User: The target is a PEP-CTERM protein-sorting domain-containing protein from Methylobacillus, possibly just one domain of it.

Target sequence: MMKHFVIKWLVGAMMLVMMTAANAATKVDEVGYLYADSSLPSDAVFSLSLDAGLYELSLLDYEFPAAFVDGSFGINVFSGATLISTFYGSGTYLLPELTTGSYLFSVFGDANNGVGVGSFGFTVSLVPEADTWALLCVGIGLLVAYTSRRRTPAISDKG

Starting design, a 64-residue minibinder: DKEESQKKRMLKAKLKAMQKMQKELEKLAKKGNKKKVQKRKQKFQIMQQMFQQQMQQMQQQQAA

Predicted starting complex, target first:
Amino acid sequence: MMKHFVIKWLVGAMMLVMMTAANAATKVDEVGYLYADSSLPSDAVFSLSLDAGLYELSLLDYEFPAAFVDGSFGINVFSGATLISTFYGSGTYLLPELTTGSYLFSVFGDANNGVGVGSFGFTVSLVPEADTWALLCVGIGLLVAYTSRRRTPAISDKG
Amino acid sequence: DKEESQKKRMLKAKLKAMQKMQKELEKLAKKGNKKKVQKRKQKFQIMQQMFQQQMQQMQQQQAA
């Protein structure tokens, strides 16, 4: 009785710690603009220092003052001189797993939209690992229980 | 309620984009580059007029 109660508290506390650690993940918001006239200096290239991990990128055409030309809007992501991802259109995308370093986010789009300028924003967020760690912990726990005891040691727990 | 909150967040993002352009205009004006200032000022004025219209629409919706 007491051993199962302590184990339940430890597992719950570990999951809570893992969730809070994931919730403290890096989140970066960037806002910029692109001119149709290439002689004007757009604000569409961003250098971000990111820790190693799995990141989600959310890209949005603000359509302000007008939308970018259909099919022209997107973002390139570089590590040094190496292109690691290209995404087209407003949306949410998953980056390849990153190593710690500096990354270049280069937004592109055709602002021949009646005004000659368009605005956008993007967010780069570290993906919470809690669900992955929870699955690994469950899998490891089942494996350990199976290999450690052949008799029915498992006690039905209220979940 | 949630639709109003989303509109406010979008207006803040548009305002941030305008503030970045305004800051660049101020830098260019200090350098004395009149031609580049004028091109950007014209586009900024269009954005500013549209933003004021969107703010006015939101204020009318809040008054209802």
């Amino acid at each position: 009785m007491m051993k199962h109660f302590v184990i339940k508290w430890l597992v719950g506390a570990m999951m809570l710690v893992m969730m809070t650690a994931a919730n403290a993940a890096t989140k970066v918001d960037e806002v910029g603009y692109l001119y149709a006239d290439s002689s004007l200096p757009s604000d569409a290239v961003f250098s971000l220092s990111l820790d190693a991990g799995l990141y989600e990128l959310s890209l949005l055409d603000y359509e302000f003052p007008a939308a970018f030309v259909d099919g022209s809007f997107g973002i390139n992501v570089f590590s040094g001189a190496t292109l690691i991802s290209t995404f087209y259109g407003s949306g949410t995308y998953l980056l390849p797993e990153l190593t710690t370093g500096s990354y270049l986010f280069s937004v592109f789009g055709d602002a021949n939209n009646g005004v000659g300028v368009g605005s956008f924003g993007f967010t780069v967020s570290l993906v919470p690992e809690a669900d992955t760690w929870a699955l690994l912990c469950v899998g490891i726990g089942l494996l350990v229980a199976y290999t450690s005891r052949r008799r029915t040691p498992a006690i039905s727990d209220k979940g | 309620d949630k639709e109003e909150s989303q509109k406010k967040r979008m207006l803040k993002a548009k305002l941030k984009a305008m503030q970045k352009m305004q800051k660049e205009l101020e830098k260019l004006a200090k350098k004395g580059n009149k031609k580049k200032v004028q091109k950007r000022k014209q586009k900024f004025q269009i954005m500013q007029q549209m933003f004021q219209q969107q703010m006015q629409q939101m204020q009318q919706q809040q008054a209802a």

Where is the site?

Reply: Two binder helices face target strands carrying Val31, Tyr33, Tyr35 and Val117, and loops carrying Pro41, Asp43, Tyr62, Phe64 and Pro65. All structures and binding effects here are computed, and none is measured. Each design makes replacements in the template, the best binder so far.

User: Gain, loss or no change from histidine in place of Met10, leucine in place of Lys39 and threonine in place of Phe51?

Reply: A predicted loss, with no reliable pose. In the template, Met10 touches the target's Leu60 and Tyr62, Lys39 forms a salt bridge with its Asp37, and Phe51 meets its Phe64. Any of the replacements could be responsible.

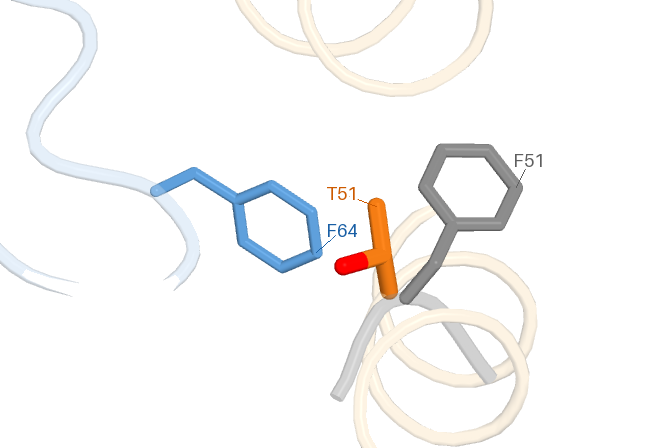
Threonine in place of Phe51 near the target's Phe64, with the old side chain gray, the new one orange and target residues blue. The close-ups each come from a single predicted structure, whose polar contacts are dashed; some don't hold up in repeat predictions, and the text doesn't count them.

User: What does lysine in place of Met21 do to binding?

Reply: It weakens predicted binding, and the pose becomes uncertain. Met21, on the first helix, rests against the target's Tyr33 and Tyr35. Tucking a charge against those rings probably costs too much lost hydration.

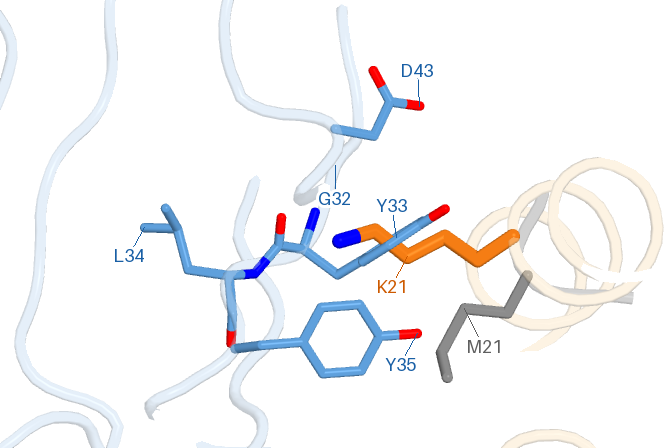
Lysine in place of Met21, laid onto the earlier pose near the target's Tyr33 and Tyr35.

User: Is the design with tyrosine in place of Met47 stronger or weaker than the template?

Reply: Weaker, by prediction, with no dependable placement. Met47, on the second helix, lies against the target's Phe64 and Pro65. A rigid ring with a hydroxyl may fit less readily than flexible, nonpolar methionine.

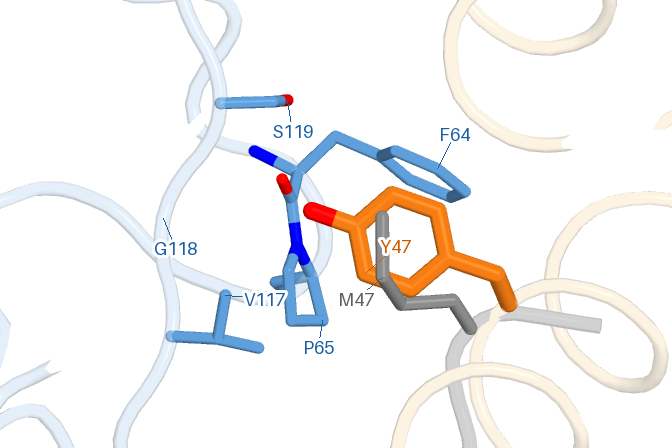
Tyrosine in place of Met47, laid onto the earlier pose near the target's Phe64 and Pro65.

User: Gain, loss or no change from glutamine in place of Met47?

Reply: A computed loss, again without a trustworthy pose. Glutamine is close to methionine in size but polar, which suggests that the target's Phe64 and Pro65 need a greasy partner as well as a suitable shape.

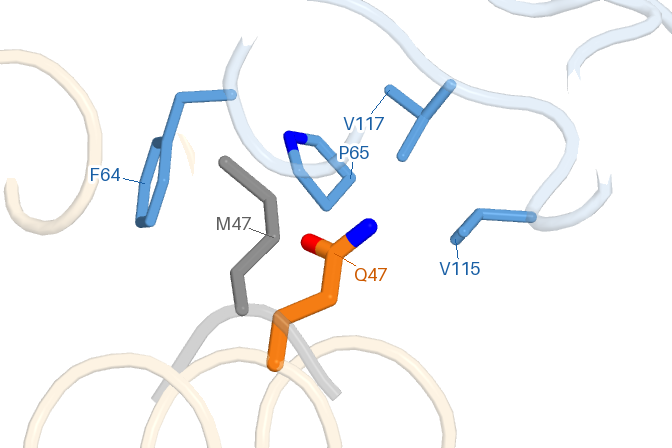
Glutamine in place of Met47, laid onto the earlier pose near the target's Phe64 and Pro65.

User: What does alanine in place of Lys36 do?

Reply: It strengthens predicted binding, and this design becomes the template. Neither residue touches the target steadily, and the binder's Lys43 loses a hydrogen bond to the backbone of target Val115, so contacts don't explain the gain. Alanine may simply favor the helix.

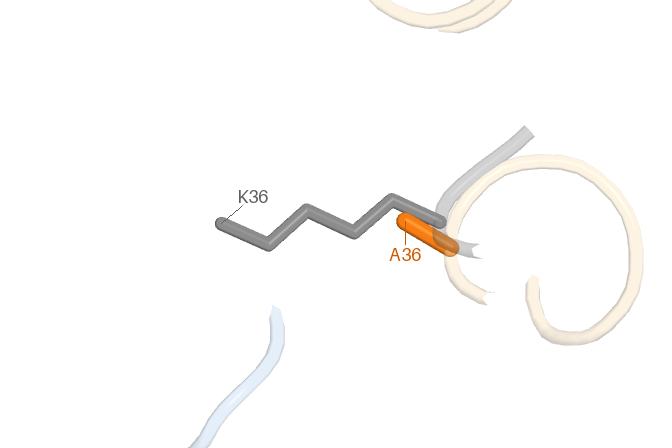
Alanine in place of Lys36, with no target residue close enough to draw.

User: Stronger or weaker with phenylalanine in place of Lys43?

Reply: Much weaker in the prediction, with no credible binding position. Lys43 stretches from the second helix across the target's Tyr35, Gly116 and Val117. In this template, a stiff ring may be unable to follow that path.

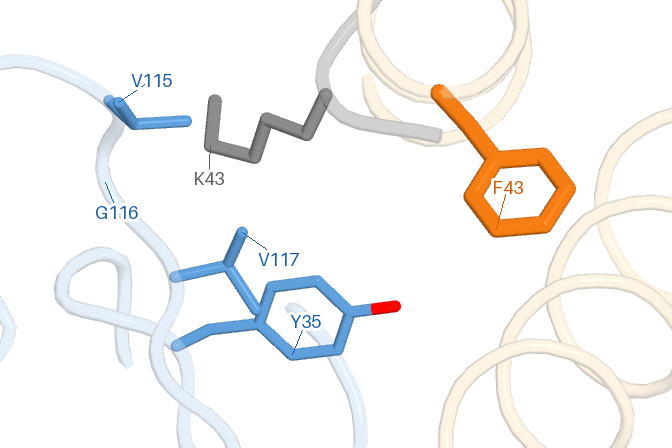
Phenylalanine in place of Lys43, near the target's Tyr35, Val115, Gly116 and Val117.

User: Gain, loss or no change from threonine in place of Lys39?

Reply: A predicted loss. Lys39 now leans on the target's Leu40, which the shorter threonine only grazes. The binder's Lys43 regains its bond to target Val115, but that apparently doesn't compensate.

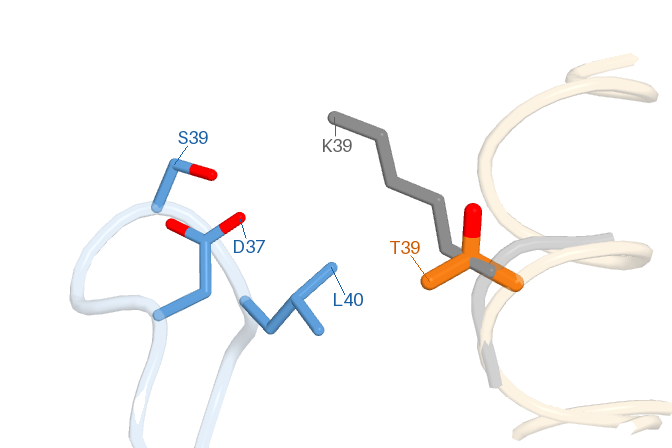
Threonine in place of Lys39, near the target's Asp37, Ser39 and Leu40.

User: What happens with arginine in place of Lys20, glutamine in place of Met21 and phenylalanine in place of Met50?

Reply: Predicted binding falls sharply, and the pose is unresolved. In the template, Lys20 bonds to the backbone of target Val31 and pairs with its Asp43. Met21 covers the target's Tyr33, Tyr35 and Val117, and Met50 meets its Phe64 and Pro65. The three effects can't be separated.

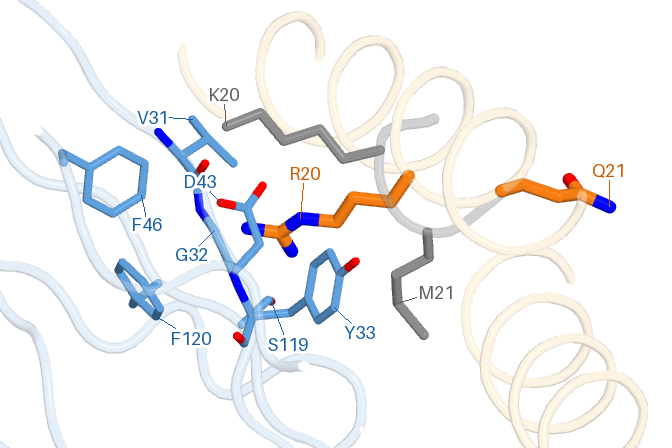
Arginine in place of Lys20 and glutamine in place of Met21, laid onto the earlier pose near the target's Val31, Tyr33 and Asp43.

User: Is the design with isoleucine in place of Lys43 stronger or weaker?

Reply: Weaker, as modelled. Of the patch lysine covers, isoleucine only brushes the target's Val117, perhaps for lack of reach. The binder shifts and finds new contacts, including a salt bridge from its Lys35 to target Asp37, but its Met21 and Arg40 both leave target Tyr35.

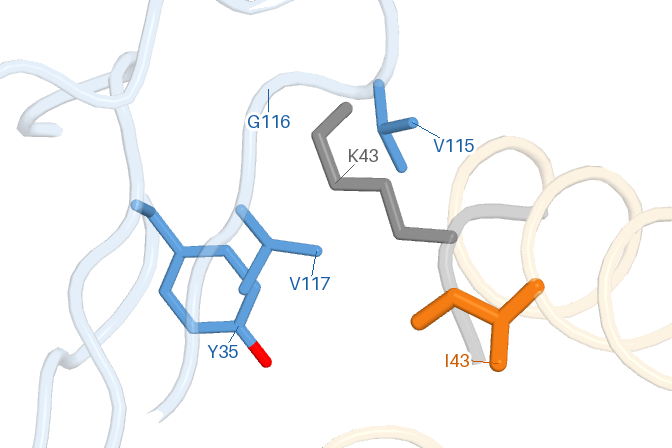
Isoleucine in place of Lys43, near the target's Tyr35, Gly116 and Val117.

User: Gain, loss or no change from valine in place of Ala17?

Reply: A predicted gain, and it joins Ala36 in the template. Alanine hardly reaches the target from the first helix, whereas valine nestles against the target's Val31, Tyr33, Tyr62 and Ser119, likely filling a gap. The binder's Glu24 also gains a hydrogen bond to target Tyr33.

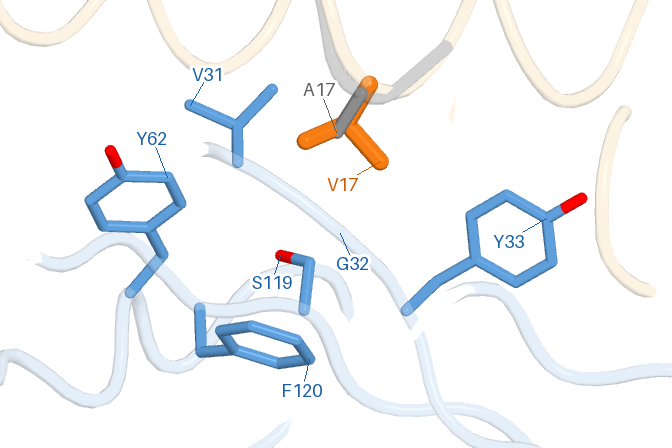
Valine in place of Ala17, near the target's Val31, Tyr33, Tyr62 and Ser119.

User: What does valine in place of Lys20 do?

Reply: It greatly weakens computed binding. Valine is short and uncharged, so it can make neither lysine's hydrogen bond to the backbone of target Val31 nor its salt bridge with target Asp43. The binder's Val17 and Met21 also lose tyrosine contacts, suggesting that Lys20 helps seat the helix.

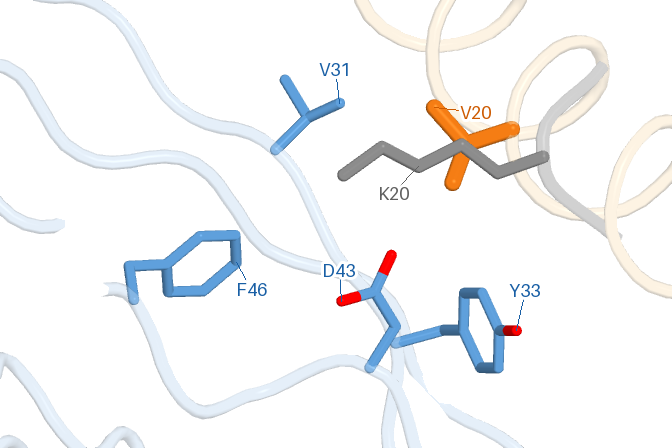
Valine in place of Lys20, near the target's Val31, Tyr33 and Asp43.

User: With Val17 present, is phenylalanine in place of Lys43 stronger or weaker?

Reply: Far weaker, by prediction. The ring meets the target's Phe64, abandoning lysine's contacts with Tyr35 and the stretch from Val115 to Val117. Some contacts form elsewhere, but the binder's Glu24 loses its bond to target Tyr33, and its Arg40 leaves target Tyr35.

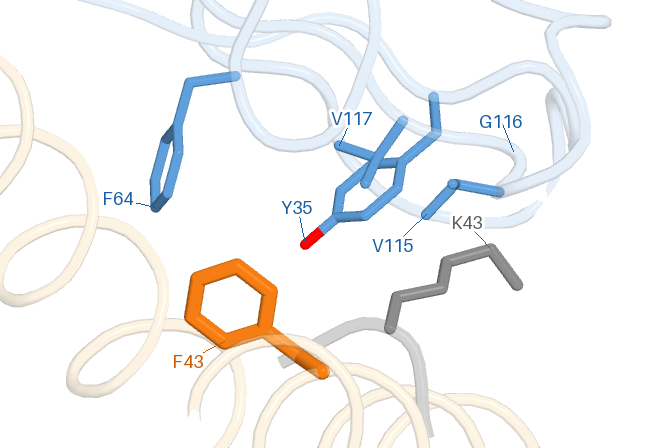
Phenylalanine in place of Lys43, near the target's Tyr35, Phe64 and Val117.

User: Gain, loss or no change from isoleucine in place of Glu24, phenylalanine in place of Lys39 and histidine in place of Lys43?

Reply: A modelled loss. Ile24 gives up hydrogen bonds to the target's Tyr33 and Tyr35, and His43 holds only its Val115. Phe39 improves on lysine's glancing contacts, settling against the target's Tyr35, Leu40 and Val117, but its own effect remains unknown.

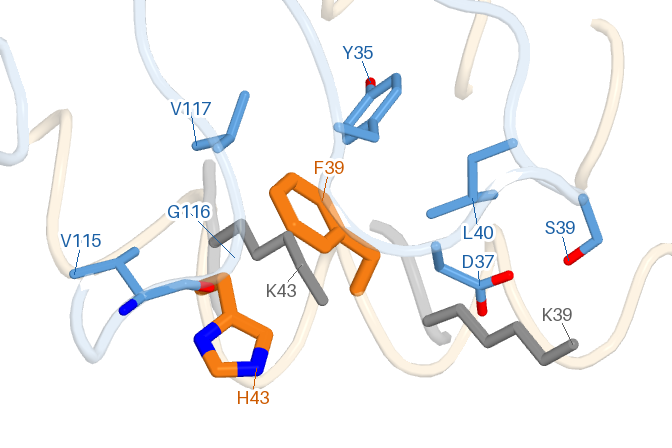
Histidine in place of Lys43 and phenylalanine in place of Lys39, near the target's Tyr35, Leu40, Val115 and Val117.

User: What do lysine in place of Ala13, arginine in place of Lys16 and leucine in place of Met18 do?

Reply: They strengthen predicted binding, and all three enter the template. Lys13 and Arg16 both form salt bridges with the target's Asp29, and Arg16 also bonds to its backbone. The earlier contacts with the target's Tyr62 and Val31 remain, and Leu18 meets its Phe64 as methionine does. Charge pairing is a plausible cause, though no replacement is tested alone.

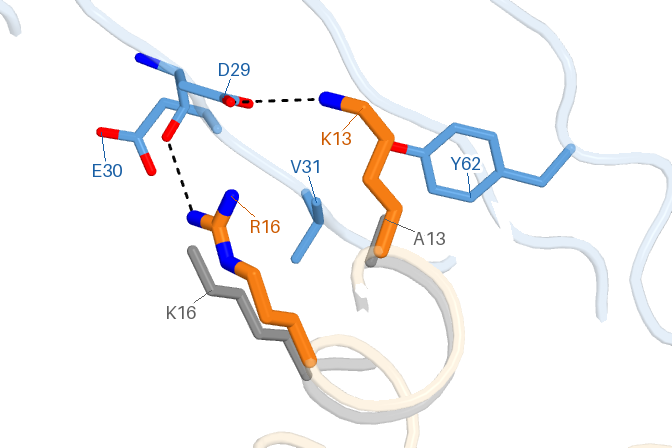
Lysine in place of Ala13 and arginine in place of Lys16, near the target's Asp29, Val31 and Tyr62.

User: Stronger or weaker with arginine in place of Lys43?

Reply: Neither: it is predicted to be about on par, so lysine stays. Arginine, also long and flexible, covers the same target residues, Tyr35, Gly116 and Val117. Its added hydrogen bond to the Gly116 backbone brings no evident advantage.

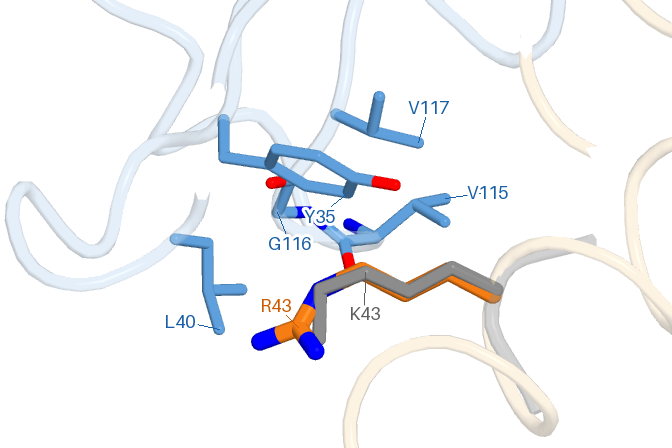
Arginine in place of Lys43, near the target's Tyr35, Gly116 and Val117.

User: Gain, loss or no change from lysine in place of Met21 in this template?

Reply: A large predicted loss, leaving no convincing pose. Met21 here lies against the target's Tyr33, and the improvements elsewhere don't appear to make a charge tolerable there.

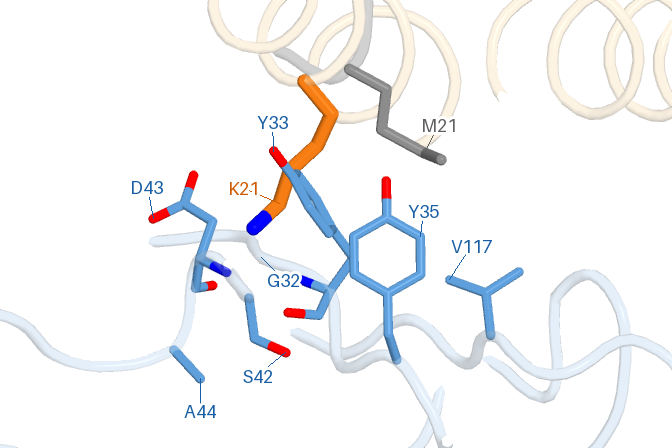
Lysine in place of Met21, laid onto the earlier pose near the target's Tyr33, Tyr35 and Asp43.

User: What does methionine in place of Arg40 do?

Reply: It strengthens computed binding and is carried forward. Both side chains reach from the second helix to the target's Tyr35, Leu40 and Pro41, but methionine probably suits that largely nonpolar patch better by bringing no charge. The binder's Glu24 and Leu28 also close in on target Pro41, and its Lys43 bonds to the backbone of target Val115.

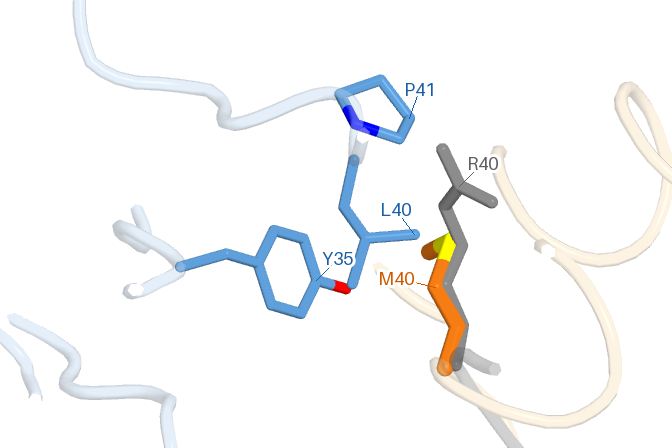
Methionine in place of Arg40, near the target's Tyr35, Leu40 and Pro41.

User: Is the design with threonine in place of Val37 stronger or weaker?

Reply: Neither, by prediction, so valine stays. The two are similar in shape, and neither keeps steady contact with the target. The salt bridge from the binder's Lys13 to target Asp29 disappears without a notable cost.

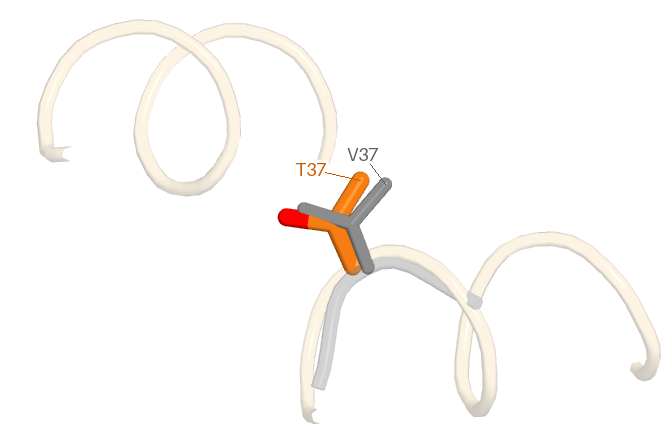
Threonine in place of Val37, with no target residue close enough to draw.

User: Gain, loss or no change from phenylalanine in place of Lys43 now?

Reply: No notable predicted change, and the template keeps lysine. This time the ring covers the target's Tyr35, Gly116 and Val117, plus its Leu40 and Val115, while lysine's backbone hydrogen bond is lost. Having Met40 a helical turn away may let the ring settle, but the template has also changed in other ways since the earlier phenylalanine designs.

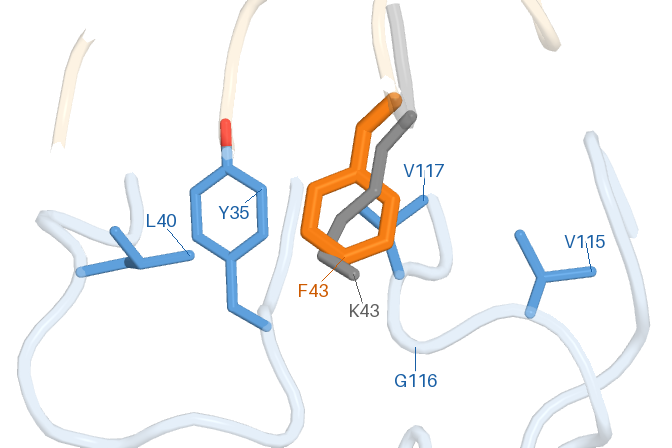
Phenylalanine in place of Lys43, near the target's Tyr35, Leu40, Val115, Gly116 and Val117.

User: Which design is best overall?

Reply: The one carrying Lys13, Arg16, Val17, Leu18, Ala36 and Met40. It is predicted to bind far better than the starting design, with a confidently modelled interface.

Final sequence: DKEESQKKRMLKKKLRVLQKMQKELEKLAKKGNKKAVQKMKQKFQIMQQMFQQQMQQMQQQQAA

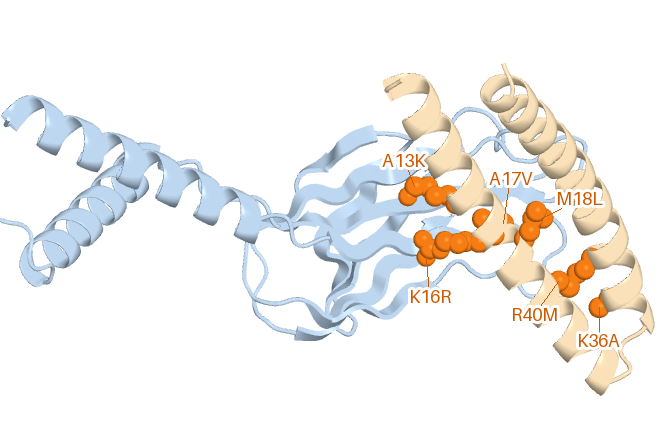
The final complex, with the target pale blue, the binder pale orange and side chains that differ from the start as orange spheres.

User: What does this target want from a binder?

Reply: The predictions favor a nonpolar center with positive charges beside it. On the first helix, that means valine at 17 near the target's Val31 and Tyr62, methionine at 21 against its Tyr33 and Tyr35, and lysine at 20 reaching its Asp43 and Val31 backbone. Lys13 and Arg16 complement target Asp29, though they are supported only as a group with Leu18.

On the second helix, they favor methionine at 40 against the target's Tyr35, Leu40 and Pro41, and at 47 against its Phe64 and Pro65. Position 43 seems to need a side chain spanning the target's Tyr35, Gly116 and Val117. Lysine or arginine does this, while phenylalanine keeps pace only in the final template. Away from the interface, alanine is preferred to lysine at 36.

The predictions argue against lysine at 21, tyrosine or glutamine at 47, and short, branched replacements for the lysines at 20, 39 and 43.